# Designing an antibody Fv against YjaB: what does a greasy patch ringed with acids want?

The chemical problem here is a mixed surface. The target, the putative N-acetyltransferase YjaB, offers nonpolar side chains that want to be covered, but acidic residues sit among them, with a lysine nearby. A binder has to bury grease without stranding a charge or setting like charges against each other. Every statement about binding below is inferred from predicted structures; nothing was measured.

Target, YjaB: MIREYKTEDTDALIAIWDNAEPLAHPFLSDDVRNQVRRDTANIYLPNAETWVLENEGAPVGFIAMIGTEIGGLFLAPSEQGKGMGRKMVDHIVAIKGPLTVEVFKDNKIGLPFYERYGFVIIGEGVFDASGDETFKMAMPAS

Starting Fv, heavy chain (HC) then light chain (LC): VH: EVQLQQSGPELEKPGASVKISCMASGYNFTNYAMNWVKQSNGKSLEWIGNIGAGNGDARYNQKFKDKATLTVDKSSSTAYMQLKSLTSEDSAVYYCARKVGPIIGGRPFKYWGQGTSVTVSS VL: DIVMTQSPATLSVTPGDRVSLSCRASQSLYGEPHWYQQKSHESPRLLIKYKDEDDIPSRFSGSGSGSDFTLSINSVEPEDVGVYYCQNTDVYPLTFGSGTKLEIK

Modelled complex:
């Protein structure tokens, strides 16, 4: 079940983030990762439109939107590979239409996911805090 | 609470150099880039460049790469911009600015210093 | 470089007016519009993004996609006097529009 974020979910979503983020971004330093963690809790989640994936009444994933840009998509590792990421993106597309995302070039989990979903690379960027390179991706216009 | 405190006004002669400081507080300085912006009287804002406070890597707008040098001092949580070979065209207000968070993507500048006026006399 | 073209350059209004400030990018962007307000002798202030935490008045709203963006003020108040800038943050170098000055007649 996919539902809107509530402030009471913050600790559960940070726990999901803690388990998933290092797998996707092993190239980030612990210091940068810890700051992203604090900002996710204190800045990102309060300002994003966030949807929560529940399994058996417990949060197991979330997708955080800034407008039509995916700001973050995280699943508990136990729920990966089961089509749940696609279900979350499908849910947002039904509400907002075509989406964009910026993903680290070295993200061996996220980049293949977005490519298989149908996002195409439209440009490149840099994560200013670390200097790591990114791809800017978009869903094709239909 | 995030605060960016800039050094005071500068009055300089043509050909001189000036170094502007931006002291950060209320956050972990090394986890963010510091951006610098020029505002000329009656003109739009211009992005000069940024510098990663953790790694010291600077990126410059090509227009300013021969004018400005960006540095940081981690121990004092202070970013610096040096302007060399000053001319009257360098007379402006200069801001330091930080993005909303260390997040990838096109993010706006939420935190701004108070500005430093530089006046180059002829 | 992406050029951000703002119009009008100056907008003279009466308190209570509904106004729209235009910003056009020289190429289509997938990023979000970014708007700043600058009052006399102050630093720029971020308007639209993250407004709920910054106590930005609800009368301000942004819209648009691709290359055409609008900042709307549905009932101008005297404290809204200032210059409004739009910003590209999608592509380096980052660029700002030339600004729209809002003033009260």
């Amino acid at each position: 079940m996919i539902r809107e974020y509530k402030t009471e979910d913050t600790d559960a979503l940070i726990a999901i983030w803690d388990n998933a983020e290092p797998l996707a971004h092993p190239f980030l330093s612990d210091d940068v990762r810890n700051q992203v963690r604090r900002d996710t809790a204190n800045i990102y989640l309060p300002n994003a439109e966030t949807w929560v994936l529940e399994n058996e009444g417990a949060p197991v994933g979330f997708i955080a939107m800034i407008g039509t840009e995916i700001g973050g998509l995280f699943l508990a590792p136990s729920e990966q590979g089961k089509g749940m990421g696609r279900k979350m993106v499908d849910h947002i597309v039904a509400i907002k239409g075509p989406l964009t995302v910026e993903v680290f070039k070295d993200n061996k989990i996220g980049l293949p996911f977005y490519e298989r979903y149908g996002f195409v690379i439209i440009g490149e960027g840099v994560f200013d805090a670390s200097g790591d390179e990114t791809f800017k991706m978009a869903m094709p216009a239909s | 609470e995030v605060q960016l405190q800039q050094s005071g006004p500068e009055l300089e002669k043509p050909g001189a150099s000036v170094k502007i400081s931006c002291m950060a507080s209320g956050y972990n300085f090394t986890n963010y880039a510091m951006n610098w912006v020029k505002q000329s009287n009656g003109k739009s804002l211009e992005w000069i460049g940024n510098i990663g406070a953790g790694n010291g890597d600077a990126r410059y707008n090509q227009k300013f790469k021969d004018k400005a040098t960006l540095t940081v001092d981690k121990s004092s949580s202070t970013a610096y911009m040096q302007l060399k070979s000053l001319t009257s065209e360098d007379s402006a207000v200069y801001y330091c600015a930080r993005k909303v968070g260390p997040i990838i993507g096109g993010r706006p500048f939420k935190y701004w210093g108070q500005g430093t006026s530089v006046t180059v006399s002829s | 470089d992406i050029v951000m073209t703002q119009s009008p350059a100056t907008l003279s209004v009466t308190p209570g007016d509904r106004v729209s400030l235009s910003c056009r990018a020289s190429q289509s962007l997938y990023g979000e519009p970014h708007w700043y307000q600058q009052k006399s002798h102050e630093s720029p202030r971020l308007l639209i993004k993250y407004k709920d935490e910054d106590d930005i008045p609800s009368r301000f709203s942004g819209s648009g996609s691709g290359s055409d963006f609008t900042l709307s003020i549905n009932s101008v108040e005297p404290e809204d006097v200032g210059v409004y800038y739009c910003q590209n943050t999608d592509v380096y170098p980052l660029t700002f529009g030339s600004g729209t000055k809002l003033e009260i007649k």

Numbering is sequential along each chain, not an antibody scheme. On the target, helical residues V32, Q35, V36, D39, I43 and Y44 lie on one side of the site. Strand residues E69, T100, E102, F104, F127 and K136 lie on the other, and the loop residue D128 is close by. In the starting design, CDR-H3 did much of the work: HC I104 packed on target F104 and F127, while HC K99 made a salt bridge with D128. Each design below was compared with the incumbent, meaning the best design up to that point.

## 1. HC G106F

This substitution was in CDR-H3. G106 had no side chain to offer and made only marginal contact with target E102.

The predicted interaction made by the G106F variant gained strength over the starting design, by a plain margin, so F106 was carried forward. The new phenylalanine packed on target I43 and Y44. Nearby, HC I103 picked up V36 and D39, and HC R107 formed a salt bridge with E102. The likely reason is that an aromatic ring covered nonpolar surface that glycine had left open.

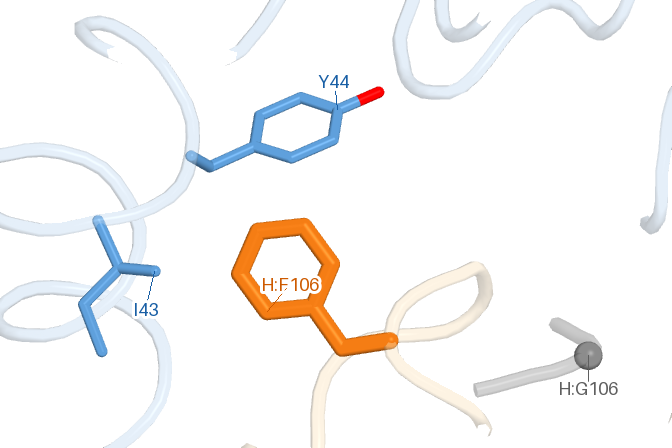
HC G106F beside target I43 and Y44, with the old side chain in gray, the new one in orange and the target's residues in blue. Here and below, any dashes link polar atoms that lie close in one sampled model; the description keeps to bonds found in a majority of the models.

## 2. HC K99R with LC Y30K

K99, in CDR-H3, held its salt bridge with target D128. LC Y30, in CDR-L1, packed on E69, T100, I122 and K136, and also hydrogen-bonded to K136.

For binding to the target, the pair was predicted to be strongly detrimental, and the incumbent stayed. The model could not place this binder with confidence, so there were no new contacts to interpret. K99R preserved the positive charge, whereas Y30K removed an aromatic ring and put a second positive charge near K136. That makes Y30K the easier one to suspect, but the two were never separated.

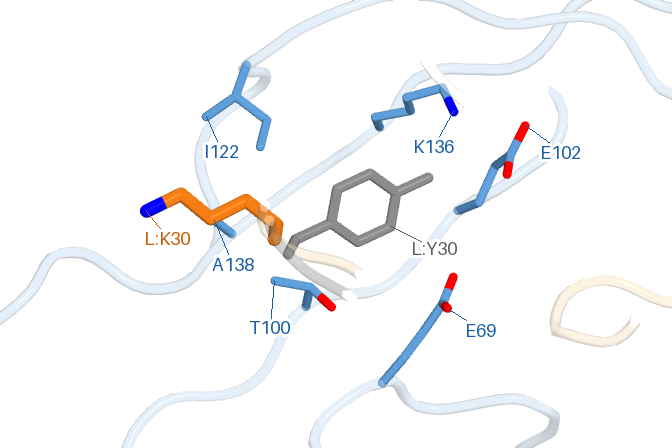
LC Y30K, with target E69, T100, E102, I122, K136 and A138 drawn.

## 3. HC Y32I with HC I104M

Y32, in CDR-H1, packed on target Q35 and hydrogen-bonded to it. I104, in CDR-H3, packed on E102, F104 and F127.

With both adopted, the target was expected to be held more weakly, and the incumbent stayed. M104 still packed on E102, F104 and F127, and added V103 and T134. I32 kept only a marginal contact with A129. The binding pose also shifted, costing HC P102 its contact with F127 and HC I103 its contacts with V36 and D39. Isoleucine may simply have been a poor replacement for an aromatic ring over Q35, but the design can't assign the loss to either substitution.

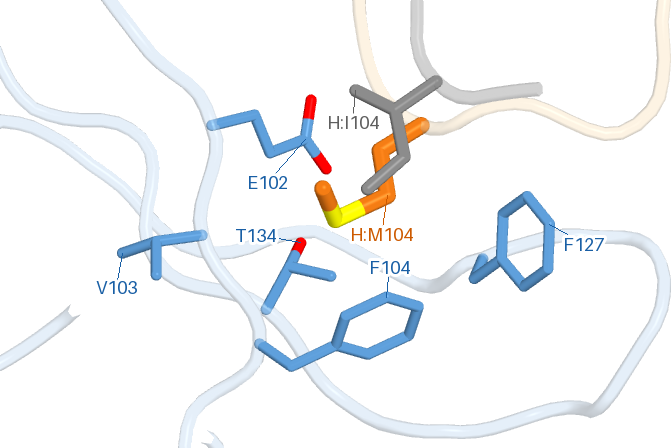
HC I104M, with target E102, V103, F104, F127 and T134 drawn.

## 4. HC Y32K with HC I104K

Let's talk about Y32K and I104K, which put lysine at the same two positions. The residues replaced were again the tyrosine on target Q35 and the isoleucine on E102, F104 and F127.

The pair was predicted to hurt binding to the target badly, so the incumbent stayed. No trustworthy placement came out of the modeling, and neither lysine could be given contacts. The probable problem at 104 is a charged side chain facing the rings of F104 and F127, where nonpolar isoleucine had been. Y32K may have contributed too.

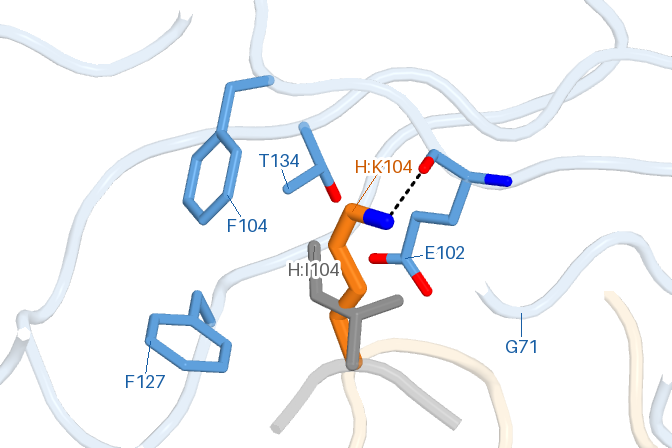
HC I104K, with target G71, E102, F104, F127 and T134 drawn.

## 5. HC P102L with LC Y30F

P102, in CDR-H3, packed on target Q35 and F127. LC Y30 was still the tyrosine on E69, T100, I122 and K136, with its hydrogen bond to K136.

With this pair, the binder was predicted to bind the target more avidly, a plain improvement, and both substitutions were carried forward. L102 kept Q35 and F127, added V36 and A129, and made a backbone hydrogen bond to D39. F30 gave up the bond to K136 but kept the packing and reached V101. Leucine's flexible nonpolar side chain probably suited V36 and F127, though the gain belongs to the pair.

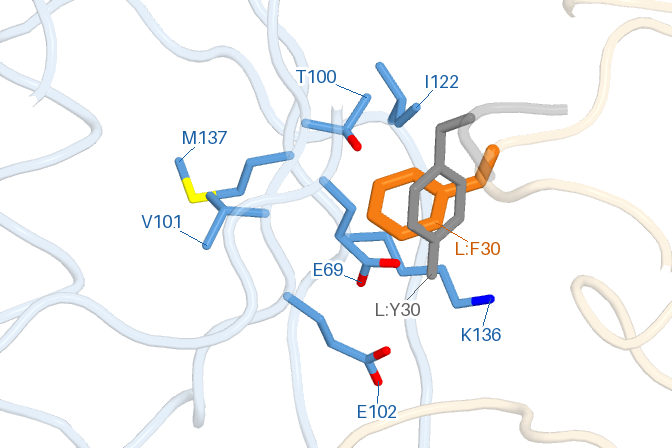
LC Y30F, with target E69, T100, V101, E102, I122, K136 and M137 drawn.

## 6. HC R107M

R107, near the end of CDR-H3, had formed salt bridges with target acids in earlier models. In the incumbent's pose it had no steady target contact.

Modeling suggested that, upon R107M, the binder retained its affinity for the target. The incumbent stayed, arginine included. M107 had no steady contact either, and the one gain was elsewhere, a backbone hydrogen bond from LC Y50 to N47. With so little contact to lose, a neutral prediction makes sense.

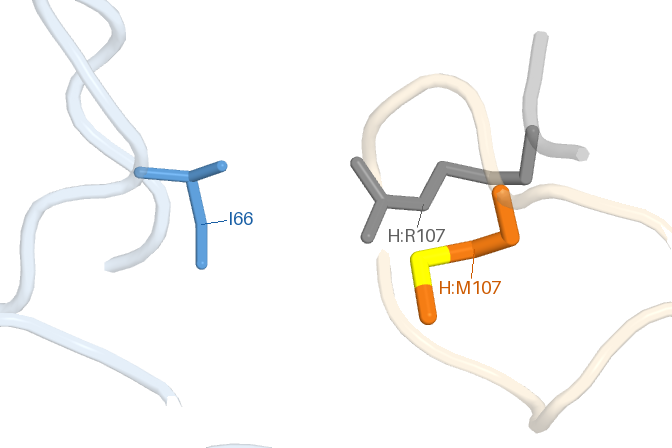
HC R107M, with target I66 drawn.

## 7. HC F106R

This design returned to the CDR-H3 position filled in the first one. In the pose used for this comparison, F106 had no steady target contact, a reminder that modeled contacts at this edge come and go.

The interaction made by the F106R variant was predicted to keep the strength of the incumbent, which stayed. R106 packed on target E69 and formed a salt bridge with it. HC I104 also gained V103, and LC K49 gained I66. Opposite charges attract, so pairing with E69 may have made arginine an acceptable stand-in for the ring.

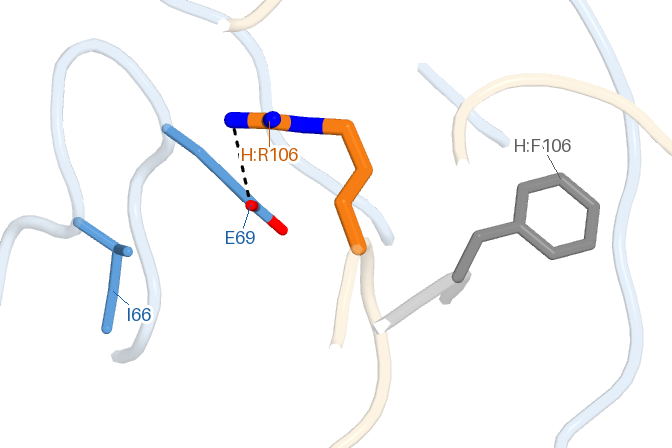
HC F106R, with target I66 and E69 drawn.

## 8. HC G101S

G101, in CDR-H3, made only slight contact with target D39.

For binding to the target, G101S was predicted to be beneficial, by a plain margin, and S101 was carried forward. The serine packed on D39. Elsewhere, the side chain of HC N55 hydrogen-bonded to the backbone of S130, while HC L102 lost its contact with A129. The simplest inference is that a small side chain filled space beside D39 that glycine had left empty.

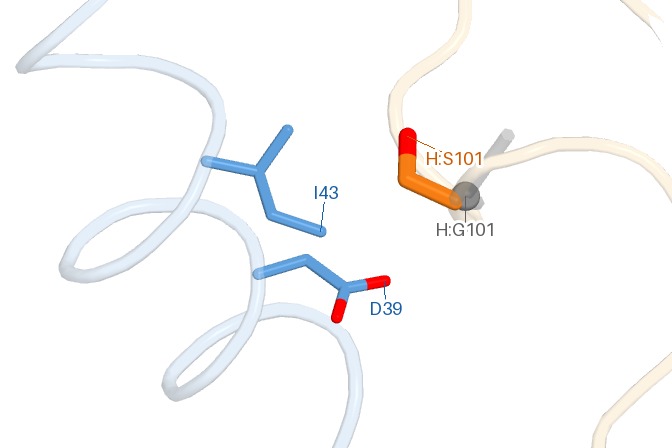
HC G101S, with target D39 and I43 drawn.

## 9. HC Y32W with HC S101A

Y32 packed on target Q35 and hydrogen-bonded to it, and S101 packed on D39.

Should both be adopted, the target was predicted to be held equally tightly, so the incumbent stayed. W32 kept the packing on Q35 without the hydrogen bond. A101 stayed on D39 and added I43, and HC L102 regained A129. Tryptophan is still a large aromatic and alanine is still small, which may be why little changed. Because the two came together, opposing effects could also have canceled.

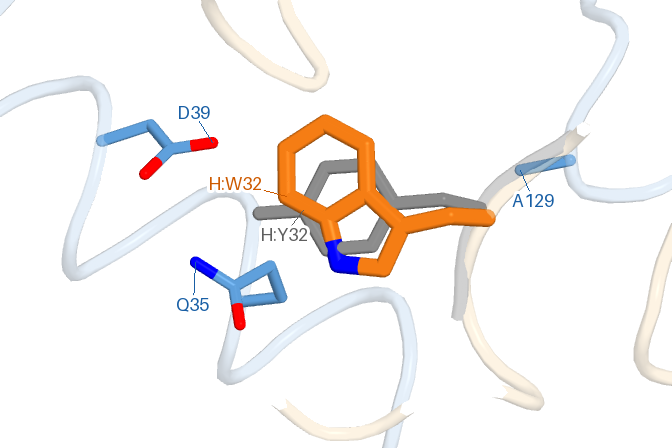
HC Y32W, with target Q35, D39 and A129 drawn.

## 10. LC Y92Q

Let's talk about Y92Q, in CDR-L3. The tyrosine hydrogen-bonded to target D128.

The substitution was not predicted to change binding to the target, and the incumbent stayed. Q92 had no steady contact. LC F30 also lost its packing on E69, V101 and E102, while HC S101 gained a hydrogen bond to D39. D128 already had HC K99 and N50 as partners, so the tyrosine's bond was probably dispensable.

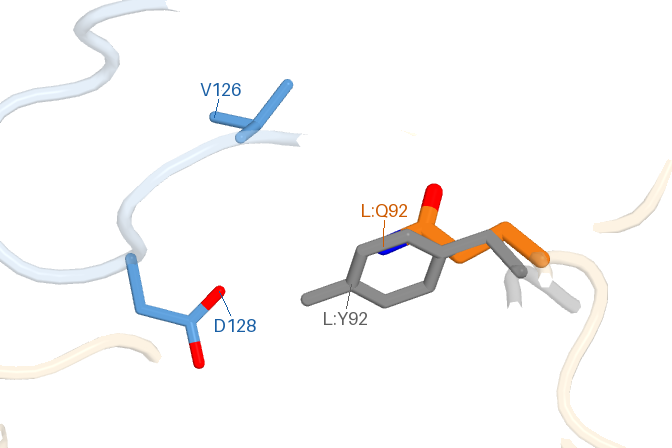
LC Y92Q, with target V126 and D128 drawn.

## 11. HC A33M with LC K51Q

A33, in CDR-H1, packed on target D128. LC K51, in CDR-L2, packed on P46 and made a backbone hydrogen bond to N47.

With this pair, the binder was predicted to bind the target less avidly, and the incumbent stayed. M33 still packed on D128, but Q51 had no steady contact. HC N31 also lost D31, and HC Y32 lost Q35. The clearest local loss was at LC 51, yet the contacts don't settle which substitution was responsible.

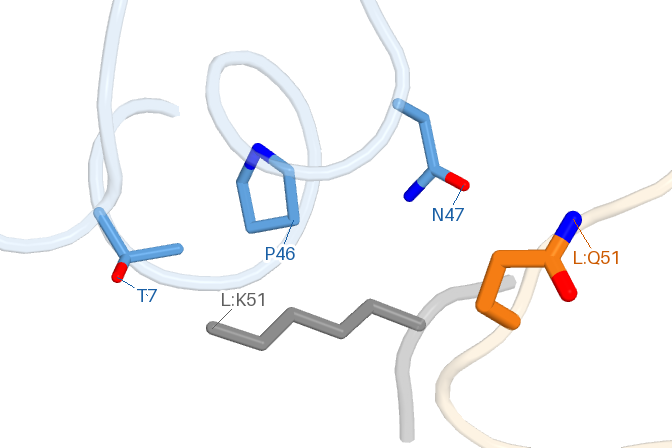
LC K51Q, with target T7, P46 and N47 drawn.

## 12. HC N50E

N50, in CDR-H2, hydrogen-bonded to target D128. This substitution exchanged a neutral amide for an acid.

Modeling suggested that, upon N50E, the binder lost affinity for the target, and by a large margin. The incumbent stayed. E50 sat close to D128, negative against negative. New contacts appeared elsewhere, including a hydrogen bond from HC N28 to D31, but did not rescue the prediction. Charge repulsion is the likely reason, and here no second substitution confuses the picture.

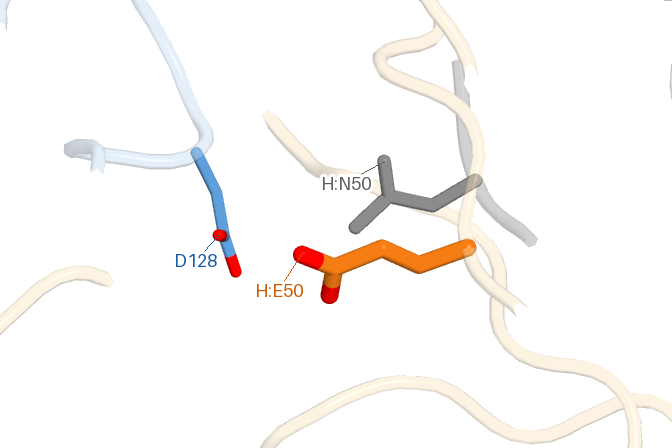
HC N50E, with target D128 drawn.

## 13. HC F106Y with LC F30Y

In this comparison, F106 packed on target I43, Y44, N47 and I66. LC F30 packed on E69, T100, V101, E102, I122 and K136.

The interaction made by this double variant was predicted to keep the strength of the incumbent, which stayed. Y106 held I43, Y44 and I66. LC Y30 kept T100 and made backbone hydrogen bonds with T68, but lost its other packing. HC N28 and N31 both hydrogen-bonded to D31, while HC Y32 lost Q35. Both positions remained aromatic, which may be what mattered most.

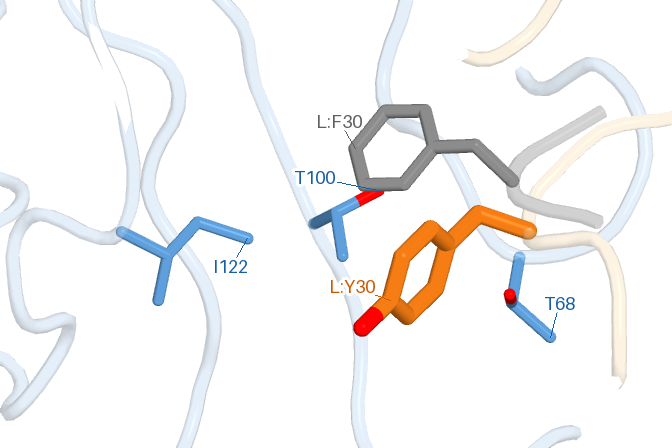
LC F30Y, with target T68, T100 and I122 drawn.

## 14. HC L102Q

L102 packed on target Q35, V36 and F127, and made a backbone hydrogen bond to D39.

For binding to the target, L102Q was predicted to be detrimental, and the incumbent stayed. Q102 still packed on Q35, V36 and F127, and even added A129, but its backbone bond to D39 was gone. HC S101 hydrogen-bonded to D39 instead. A polar amide is probably a poorer match than leucine for V36 and F127, even when it touches the same residues.

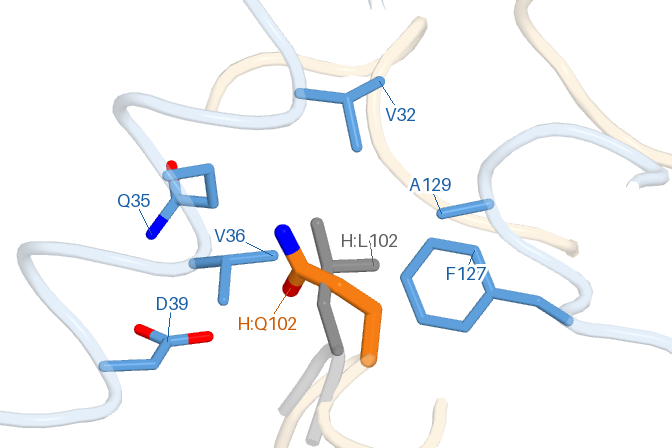
HC L102Q, with target V32, Q35, V36, D39, F127 and A129 drawn.

## 15. HC N31F with HC G52L

N31, in CDR-H1, packed on target D31. G52, in CDR-H2, made only slight contact with D128.

Should both be adopted, the target was predicted to be held more tightly, by a plain margin, and both were carried forward. F31 packed on D31, V32, Q35 and A129, with a backbone-to-backbone hydrogen bond to A129. L52 packed on D128. In exchange, HC Y32 lost Q35 and HC N50 lost its bond to D128. Added nonpolar surface against V32 and A129 probably helped, but the share due to each substitution is unknown.

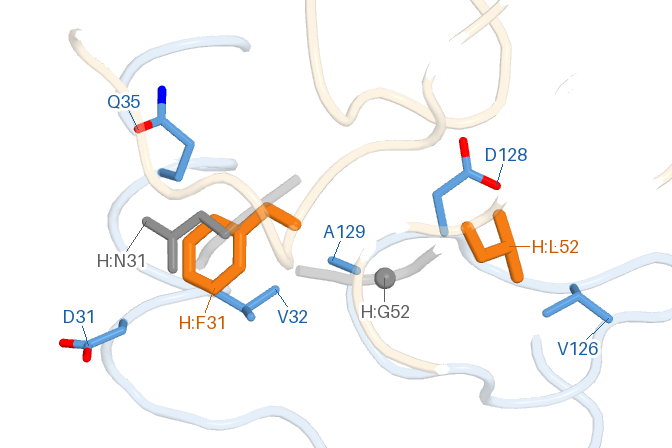
HC N31F and G52L, with target D31, V32, Q35, V126, D128 and A129 drawn.

## The final design

The last design became the overall best, and was predicted to bind far better than the start. It carries HC N31F, G52L, G101S, P102L and G106F, plus LC Y30F.

Final Fv, heavy chain then light chain: VH: EVQLQQSGPELEKPGASVKISCMASGYNFTFYAMNWVKQSNGKSLEWIGNILAGNGDARYNQKFKDKATLTVDKSSSTAYMQLKSLTSEDSAVYYCARKVSLIIGFRPFKYWGQGTSVTVSS VL: DIVMTQSPATLSVTPGDRVSLSCRASQSLFGEPHWYQQKSHESPRLLIKYKDEDDIPSRFSGSGSGSDFTLSINSVEPEDVGVYYCQNTDVYPLTFGSGTKLEIK

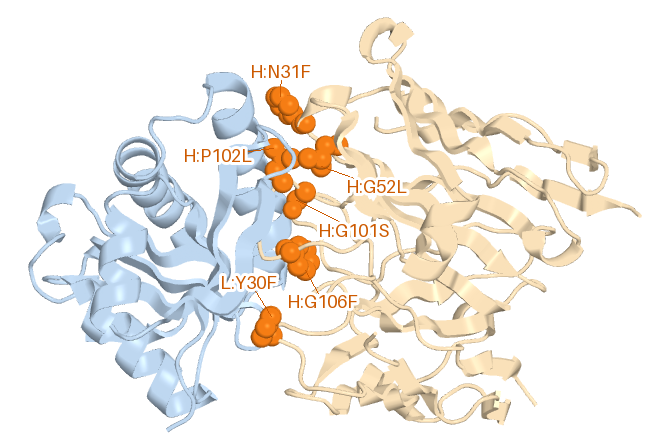
The whole final complex, with the target in pale blue, the binder in pale orange and the side chains that differ from the start as orange spheres.

## What this target wants from a binder

The predictions favor a nonpolar CDR-H3 core. At HC 102, leucine looked better than glutamine; its advantage over proline came alongside LC Y30F. At HC 104, isoleucine served well against F104 and F127. Lysine there is best avoided, although it was tried only with Y32K, and methionine remains unresolved. At HC 106, phenylalanine beat glycine on its own, and arginine was tolerated beside E69. At HC 101, a small side chain was enough.

Around that core, the predictions favor aromatics at HC 31 and LC 30, with the caveat that each arrived with a partner. HC 32 accepted tryptophan in a paired design. HC 107 and LC 92 looked forgiving. Keeping LC K51 seems prudent, though its replacement was tested only with A33M.

Charge is the main thing to watch. The predictions favor keeping HC K99 opposite D128, and the clearest warning is against an acid at HC 50, close to that same aspartate. Lysine at LC 30, near K136, also looks risky, though that case was never isolated.